The target is citrate lyase acyl carrier protein from Spirochaetales.

Target sequence: MRITKTAAAGTLESSDVLITVEPASGGGLQIDIEGATAARFGKQIRAVVAETLAGFGVTDCAVRLQDKGALDCTIRARLSAALLRAGDETGSVAWEALK

Starting minibinder sequence: NKKKKLKSKKNKKLSKKLDKKFKKYAKILSDSDGDEEVVEKAMKKFRKVYKKLKKKVKDENKEAQQLVDSFIDLMMYLFQLKLQLLRENQ

Predicted complex (target, then binder):
């Protein structure tokens, strides 16, 4: 999957996460985690993000997460929706990577 | 891993139910090459599931509500995307 446009999913509500995906101008993966829990849970959140990106075969994008305490399952679902919206072609996706 | 331990037995049970439903609908979407009617029928059925899930969690903790909302958003987009792809191939 190639990321060709900016898209987002989620909200800034309690226990949610707002995730924005956009093309990476410099190549590679750029992951930025914001929010009060970023310092404490950043490693765990990065693991979920990396896992999800690998499942979609995404090697180049910028991902911004504004976390309000989302469960890992919620982060995965929101990121998946954002990637599908930002990607150029998404018909068949490895849905096993969503879990 | 203690990624986000579920805050209650209800969140854990809900997560398992959502995973099972996701796999069911993902399989339908994967297997539906060239059959727009199968996808539309599955989407109608999912809308009924969606209404039940929203009603079930409206009095639950916020984590359960956001998990259901995120699942619904993802699945509805997948149905719409699949239908768009099928229609553009005609």
């Amino acid at each position: 999957m190639r990321i060709t446009k900016t898209a987002a999913a989620g909200t800034l509500e309690s226990s949610d996460v707002l995730i924005t995906v956009e093309p990476a101008s410099g190549g590679g993966l750029q992951i930025d985690i914001e929010g009060a829990t970023a310092a404490r849970f950043g490693k765990q959140i990065r693991a979920v993000v990396a896992e999800t990106l690998a499942g979609f075969g995404v090697t180049d994008c910028a991902v911004r997460l504004q976390d309000k305490g989302a469960l890992d399952c919620t982060i995965r679902a929101r990121l998946s929706a954002a990637l599908l919206r930002a990607g150029d072609e998404t018909g068949s996706v490895a849905w096993e990577a969503l879990k | 891993n203690k990624k986000k331990k579920l805050k209650s037995k209800k969140n854990k049970k809900l997560s398992k139910k959502l995973d099972k439903k996701f796999k069911k609908y993902a399989k339908i979407l994967s297997d539906s090459d060239g059959d727009e009617e199968v996808v539309e029928k599955a989407m109608k059925k999912f809308r009924k599931v969606y209404k039940k899930l929203k009603k079930k969690v409206k009095d639950e903790n916020k984590e359960a509500q956001q998990l259901v909302d995120s699942f619904i958003d993802l699945m509805m987009y997948l149905f719409q995307l699949k239908l768009q792809l099928l229609r553009e191939n005609q």

Every structure and every effect on binding described here was predicted by computer rather than measured.

## Mutant 1: Leu78

The first mutation changed the binder's leucine 78 to alanine in helix 3, where the leucine had rested against the target's Leu84 and Trp95. The mutant outperformed the starting design in silico by a wide margin and became the current lead. Ala78 only grazed target Leu84, Trp95 and Leu98, while binder Leu74 gained a contact with Leu98. The leucine may have crowded this hydrophobic patch, with a methyl group leaving room for the target to settle closer.

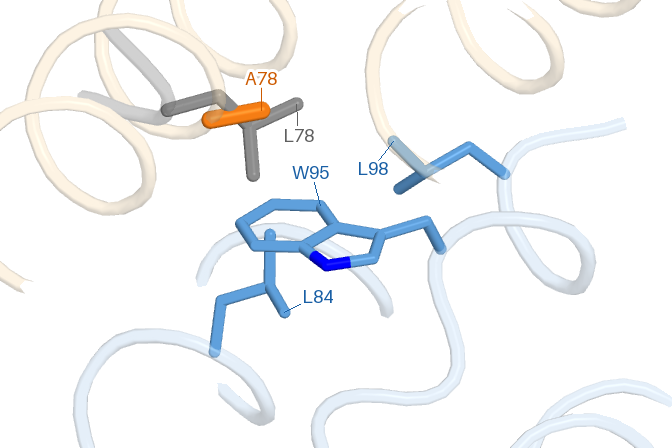
Leucine 78 to alanine, with the old side chain in gray, the new one in orange, and target Leu84, Trp95 and Leu98 in blue. In every panel, a dashed line is a polar contact in that particular model; the text follows the consensus of the predictions, so the two can differ.

## Mutant 2: Ser70

Serine 70 to glycine removed a helix 3 side chain that lay against target Arg78. Predicted binding hardly changed, and the current lead stayed. Gly70 made only glancing contact with target Ala77 and Arg78, so the serine hydroxyl apparently contributed little.

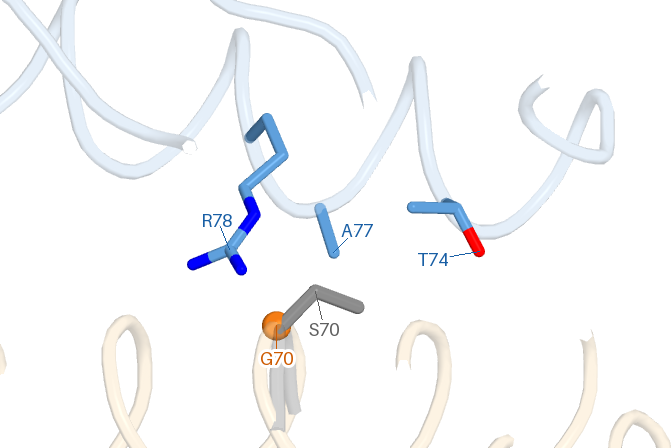
Serine 70 to glycine, beside target Thr74, Ala77 and Arg78.

## Mutant 3: Lys62

Lysine 62 to serine shortened a helix 3 residue that touched Ser14 and Ser15 in a target loop. The predicted effect was neutral, and the mutation was not kept. Ser62 still met Ser14 and hydrogen-bonded to target Ser15, while binder Leu67 picked up target Leu71. A long, positively charged side chain seemed unnecessary here.

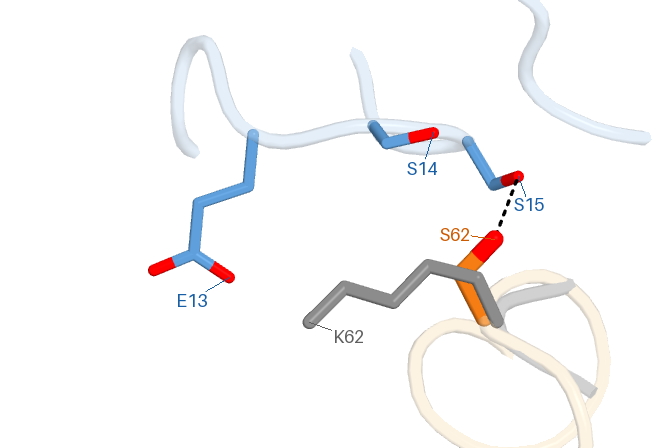
Lysine 62 to serine, with target Glu13, Ser14 and Ser15.

## Mutant 4: Ser70

Serine 70 to tyrosine put an aromatic ring where the serine had met target Arg78. This mutant was expected to be a far weaker binder than the current lead. The binder shifted on the target, and Tyr70 merely brushed target Lys99. Binder Ala78 gained contact with target Trp95, but binder Glu63 lost target Leu71, and binder Gln66 lost its hydrogen bonds to target Glu13 and the Ser14 backbone. Most likely the ring could not fit in the original arrangement.

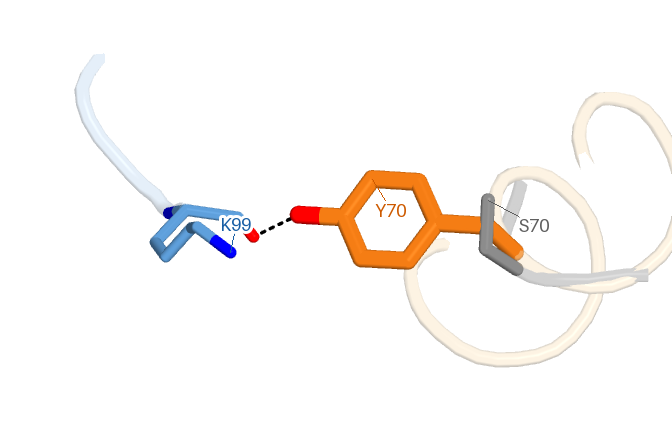
Serine 70 to tyrosine near target Lys99, with the old binder superimposed on the new pose.

## Mutant 5: Ser30 and Ser70

Serine 30 to lysine came together with serine 70 to alanine. Ser30, in helix 1, had hydrogen-bonded to target Glu96, and Ser70 had touched target Arg78. The pair was predicted to stabilize the complex, and both joined Ala78 in the current lead. Lys30 lay against target Trp95, and Ala70 kept the Arg78 contact. Lysine's methylene chain can cover an indole ring, and alanine is compact and favors helices, so either mutation or both could have been responsible.

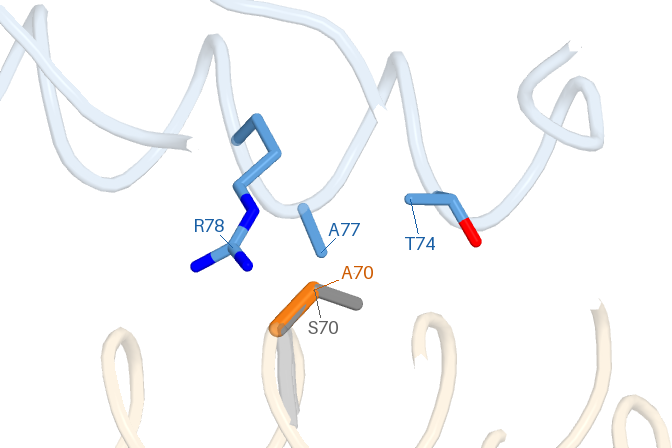
Serine 70 to alanine, with target Thr74, Ala77 and Arg78.

## Mutant 6: Gln66 and Leu67

This mutant combined glutamine 66 to serine with leucine 67 to alanine in helix 3. Gln66 had hydrogen-bonded to the target's Glu13 and Ser14 backbone and touched its Ser15 and Asp16, while Leu67 had covered target Cys73. Together they were expected to reduce affinity, and neither was kept. Ser66 bonded to the backbone of target Ser15 and still touched Asp16, but the glutamine's hydrogen bonds were gone. Ala67 left Cys73 and made a backbone hydrogen bond to target Thr74, and binder Met75 lost target Leu98. Shorter reach at either position could explain the result.

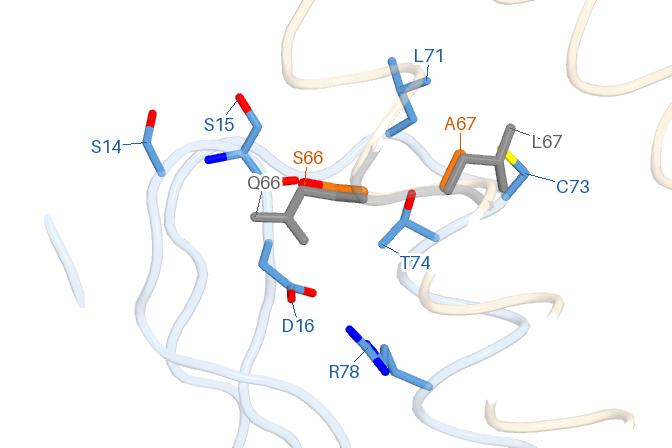
Glutamine 66 to serine and leucine 67 to alanine, among target Ser14, Ser15, Asp16, Leu71, Cys73, Thr74 and Arg78.

## Mutant 7: Asp69 and Ala70

Aspartate 69 to glutamine was paired with alanine 70 to tyrosine. Both sat in helix 3 near target Arg78, which Asp69 had skimmed and Ala70 had pressed against. The predicted effect was strongly negative. The binder could not be placed reliably, leaving no new contacts to interpret. Bulk at position 70 was the likely culprit, given mutant 4, though losing the aspartate may have contributed.

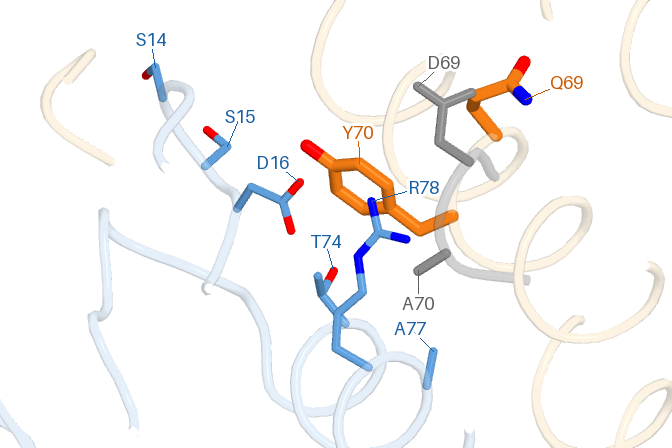
Aspartate 69 to glutamine and alanine 70 to tyrosine, with target Ser14, Ser15, Asp16, Thr74, Ala77 and Arg78.

## Mutant 8: Leu67

Leucine 67 to alanine was next made alone, trimming the side chain that covered target Cys73. It underperformed the current lead in silico. Ala67 again made a backbone hydrogen bond to target Thr74, and the binder's own Ser15 now touched Cys73, while binder Lys30 and Met75 lost target Trp95 and Leu98, respectively. The new contacts apparently could not replace leucine's hydrophobic packing, and this mutation might have sufficed to explain mutant 6.

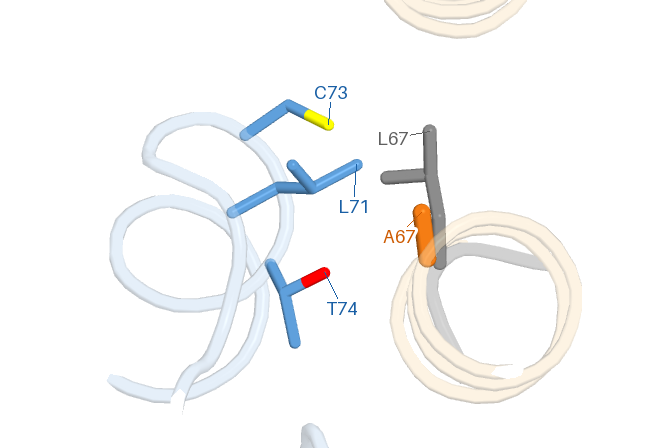
Leucine 67 to alanine, beside target Leu71, Cys73 and Thr74.

## Mutant 9: Phe22

Phenylalanine 22 to threonine replaced a helix 1 ring that leaned on the target's Leu98 and Lys99. Expected affinity stayed about level, and the current lead stood. Thr22 reached both residues, suggesting that the ring was dispensable. Binder Met75 again lost target Leu98, this time at no evident cost.

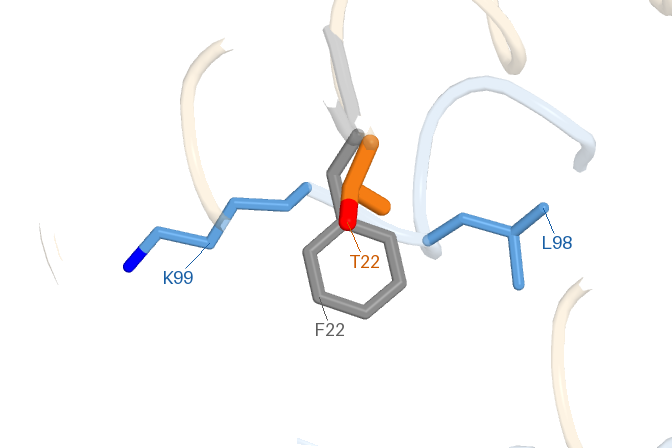
Phenylalanine 22 to threonine, with target Leu98 and Lys99.

## Mutant 10: Phe22

Phenylalanine 22 to leucine put an aliphatic group in place of the same ring beside target Leu98 and Lys99. In silico it roughly matched the current lead without replacing it. Leu22 kept only Leu98, which binder Met75 no longer touched, so the Lys99 contact also seemed to matter little.

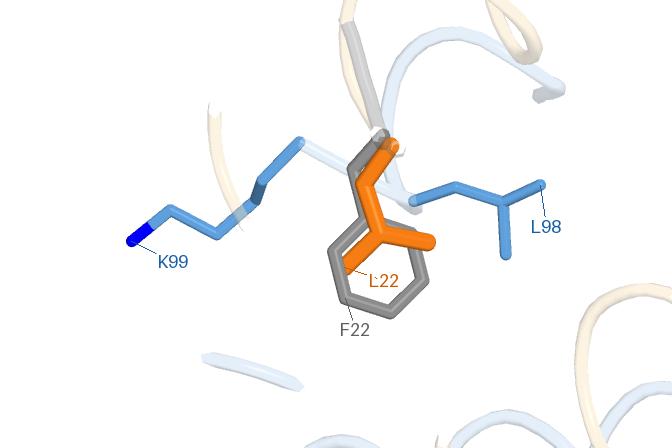
Phenylalanine 22 to leucine, next to target Leu98 and Lys99.

## Mutant 11: Ala26 and Leu67

Alanine 26 to asparagine, in helix 1, accompanied leucine 67 to isoleucine. The old residues had touched target Leu98 and Cys73, respectively. The combination was predicted to destabilize the complex and was dropped. Asn26 stayed on Leu98 and hydrogen-bonded to its backbone, and Ile67 still met Cys73. However, binder Phe22 and Met75 lost Leu98, and binder Leu81 traded target Leu84 for Val93. Either the larger, polar asparagine or isoleucine's different branching may have disturbed the fit.

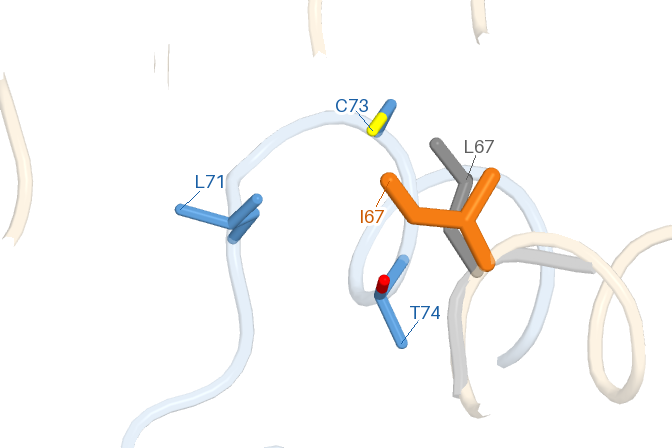
Leucine 67 to isoleucine, with target Leu71, Cys73 and Thr74.

## Mutant 12: Tyr77

Tyrosine 77 to isoleucine removed a helix 3 ring lying across Leu84 and Arg85 on a target helix. The mutant was expected to be a weaker binder, so tyrosine stayed. Ile77 kept both partners and added target Ala81, so the contacts alone did not explain the result. A flat ring may simply cover the leucine and arginine better than a short, branched group.

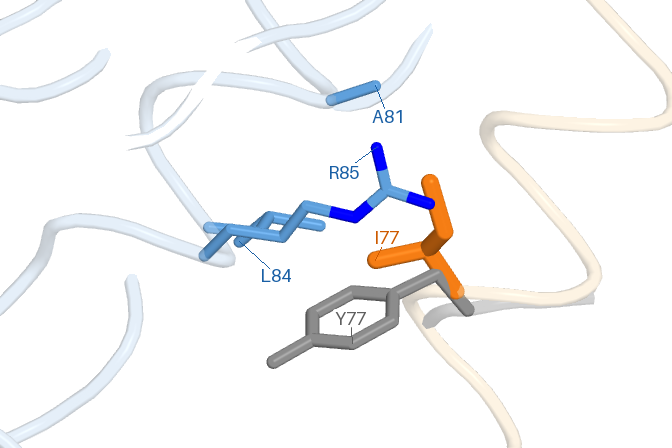
Tyrosine 77 to isoleucine, beside target Ala81, Leu84 and Arg85.

## Mutant 13: Phe22

Phenylalanine 22 to arginine brought a charge to the site facing target Leu98 and Lys99. No real change in affinity was predicted, and the current lead remained. Arg22 touched both residues and hydrogen-bonded to their backbones. Such bonds at the target's C-terminus, probably mobile and exposed, may offer little over bonds to water.

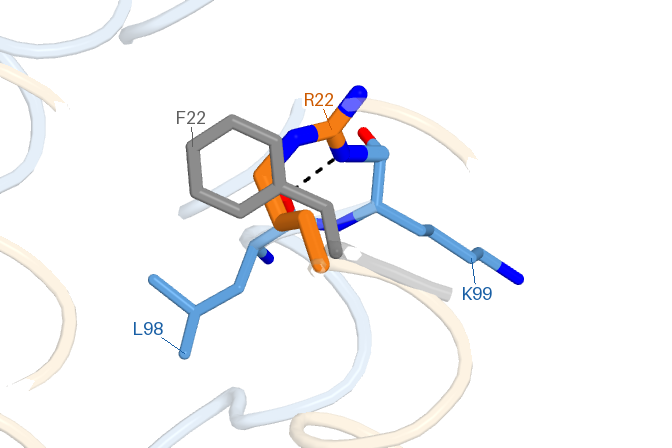
Phenylalanine 22 to arginine, with target Leu98 and Lys99.

## Mutant 14: Lys62

Lysine 62 to arginine preserved the charge of the residue resting on target Ser14 and Ser15. The mutant was on a par with the current lead in silico and was not adopted. Arg62 scarcely reached either serine, while binder Glu63 gained a hydrogen bond to target Ser15. As with serine, position 62 appeared tolerant.

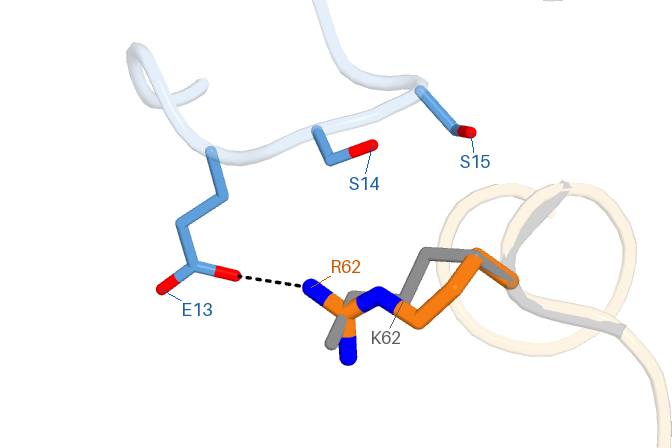
Lysine 62 to arginine, near target Glu13, Ser14 and Ser15.

## Mutant 15: Leu29

Leucine 29 to arginine altered a helix 1 residue that sat against target Trp95. It was expected to reduce affinity sharply. Arg29 still touched the tryptophan, but binder Lys30, Met75 and Leu81 lost target Trp95, Leu98 and Leu84, respectively. A long, charged side chain was probably hard to accommodate in this hydrophobic cluster, since burying a charge means stripping away its water.

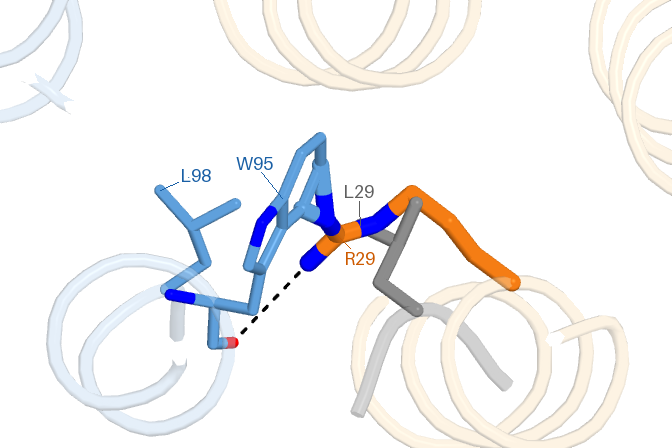
Leucine 29 to arginine, with target Trp95 and Leu98.

## Mutant 16: Leu29 and Tyr77

Leucine 29 to glutamate was combined with tyrosine 77 to tryptophan. The leucine had contacted target Trp95, and the tyrosine target Leu84 and Arg85. The mutant greatly underperformed the current lead in silico. Both new residues kept those partners, but neighboring contacts rearranged: binder Phe22 and Ala26 met Trp95, and binder Lys30 left it for a salt bridge with target Glu96. A penalty for charge at position 29 would agree with mutant 15, although the larger ring at 77 could share the blame.

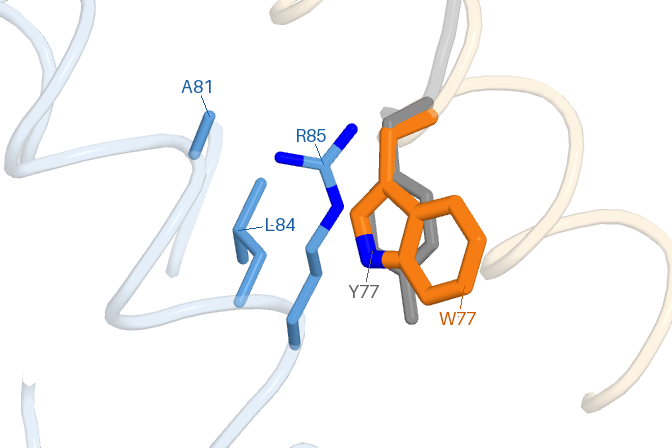
Tyrosine 77 to tryptophan, with target Ala81, Leu84 and Arg85.

## Mutant 17: Leu29

Leucine 29 to valine shortened the side chain on target Trp95 while keeping it hydrophobic. The predicted effect was negative, though less severe than with arginine. Val29 still touched Trp95, now joined by binder Ala26, and binder Lys30 again swapped that ring for a salt bridge with target Glu96. Hydrophobicity alone seemed insufficient, and leucine's reach or its greater preference for helices probably mattered too.

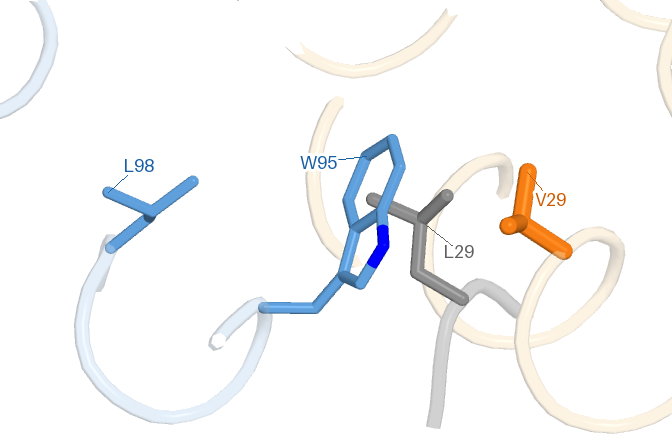
Leucine 29 to valine, beside target Trp95 and Leu98.

## Mutant 18: Phe22

Phenylalanine 22 to methionine exchanged the ring on target Leu98 and Lys99 for a flexible chain. The complex was predicted to be about as stable as before, and the current lead was retained. Met22 held both contacts, while binder Met75 and Leu81 lost target Leu98 and Glu89, respectively. Position 22 again appeared largely indifferent to side-chain chemistry.

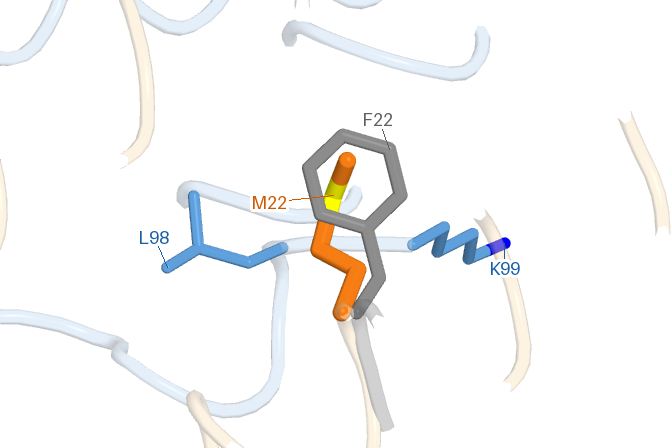
Phenylalanine 22 to methionine, with target Leu98 and Lys99.

## The final design and what the target wants

The best design overall was mutant 5, carrying leucine 78 to alanine, serine 30 to lysine and serine 70 to alanine. It was expected to be a far stronger binder than the starting design, and its interface was modelled with confidence.

Final sequence: NKKKKLKSKKNKKLSKKLDKKFKKYAKILKDSDGDEEVVEKAMKKFRKVYKKLKKKVKDENKEAQQLVDAFIDLMMYAFQLKLQLLRENQ

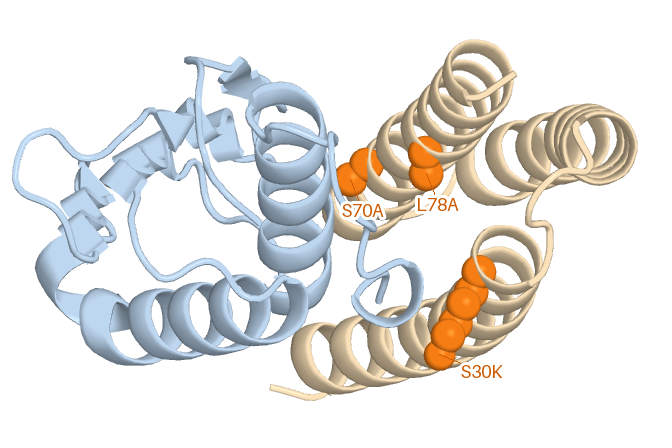
The final complex, with the target in pale blue, the binder in pale orange, and the side chains that differ from the start as orange spheres.

In the predictions, helix 3 carried most of the interface. Its Gln66 hydrogen-bonded to the target loop at Glu13 and Ser14, its Leu67 covered target Cys73, and its Tyr77 lay across target Leu84 and Arg85. Leucine was favored over alanine at 67, and tyrosine over isoleucine at 77. Binder Asp73 formed salt bridges with target Arg78 and Arg85, and binder Leu74 and Leu81 added hydrophobic packing, though these positions were never varied.

The predictions also favored small residues between the large ones: alanine at 78, which gave the largest gain, and alanine, serine or glycine rather than tyrosine at 70. On helix 1 they favored leucine at 29 against target Trp95, with binder Lys30 alongside, although the lysine's benefit was never separated from that of Ala70. Binder positions 22 and 62 tolerated every replacement tried, and extra hydrogen bonds there brought no predicted gain. The computed results argued mainly against bulk at 70 or 78, charge at 29, and shorter side chains at 29, 67 or 77.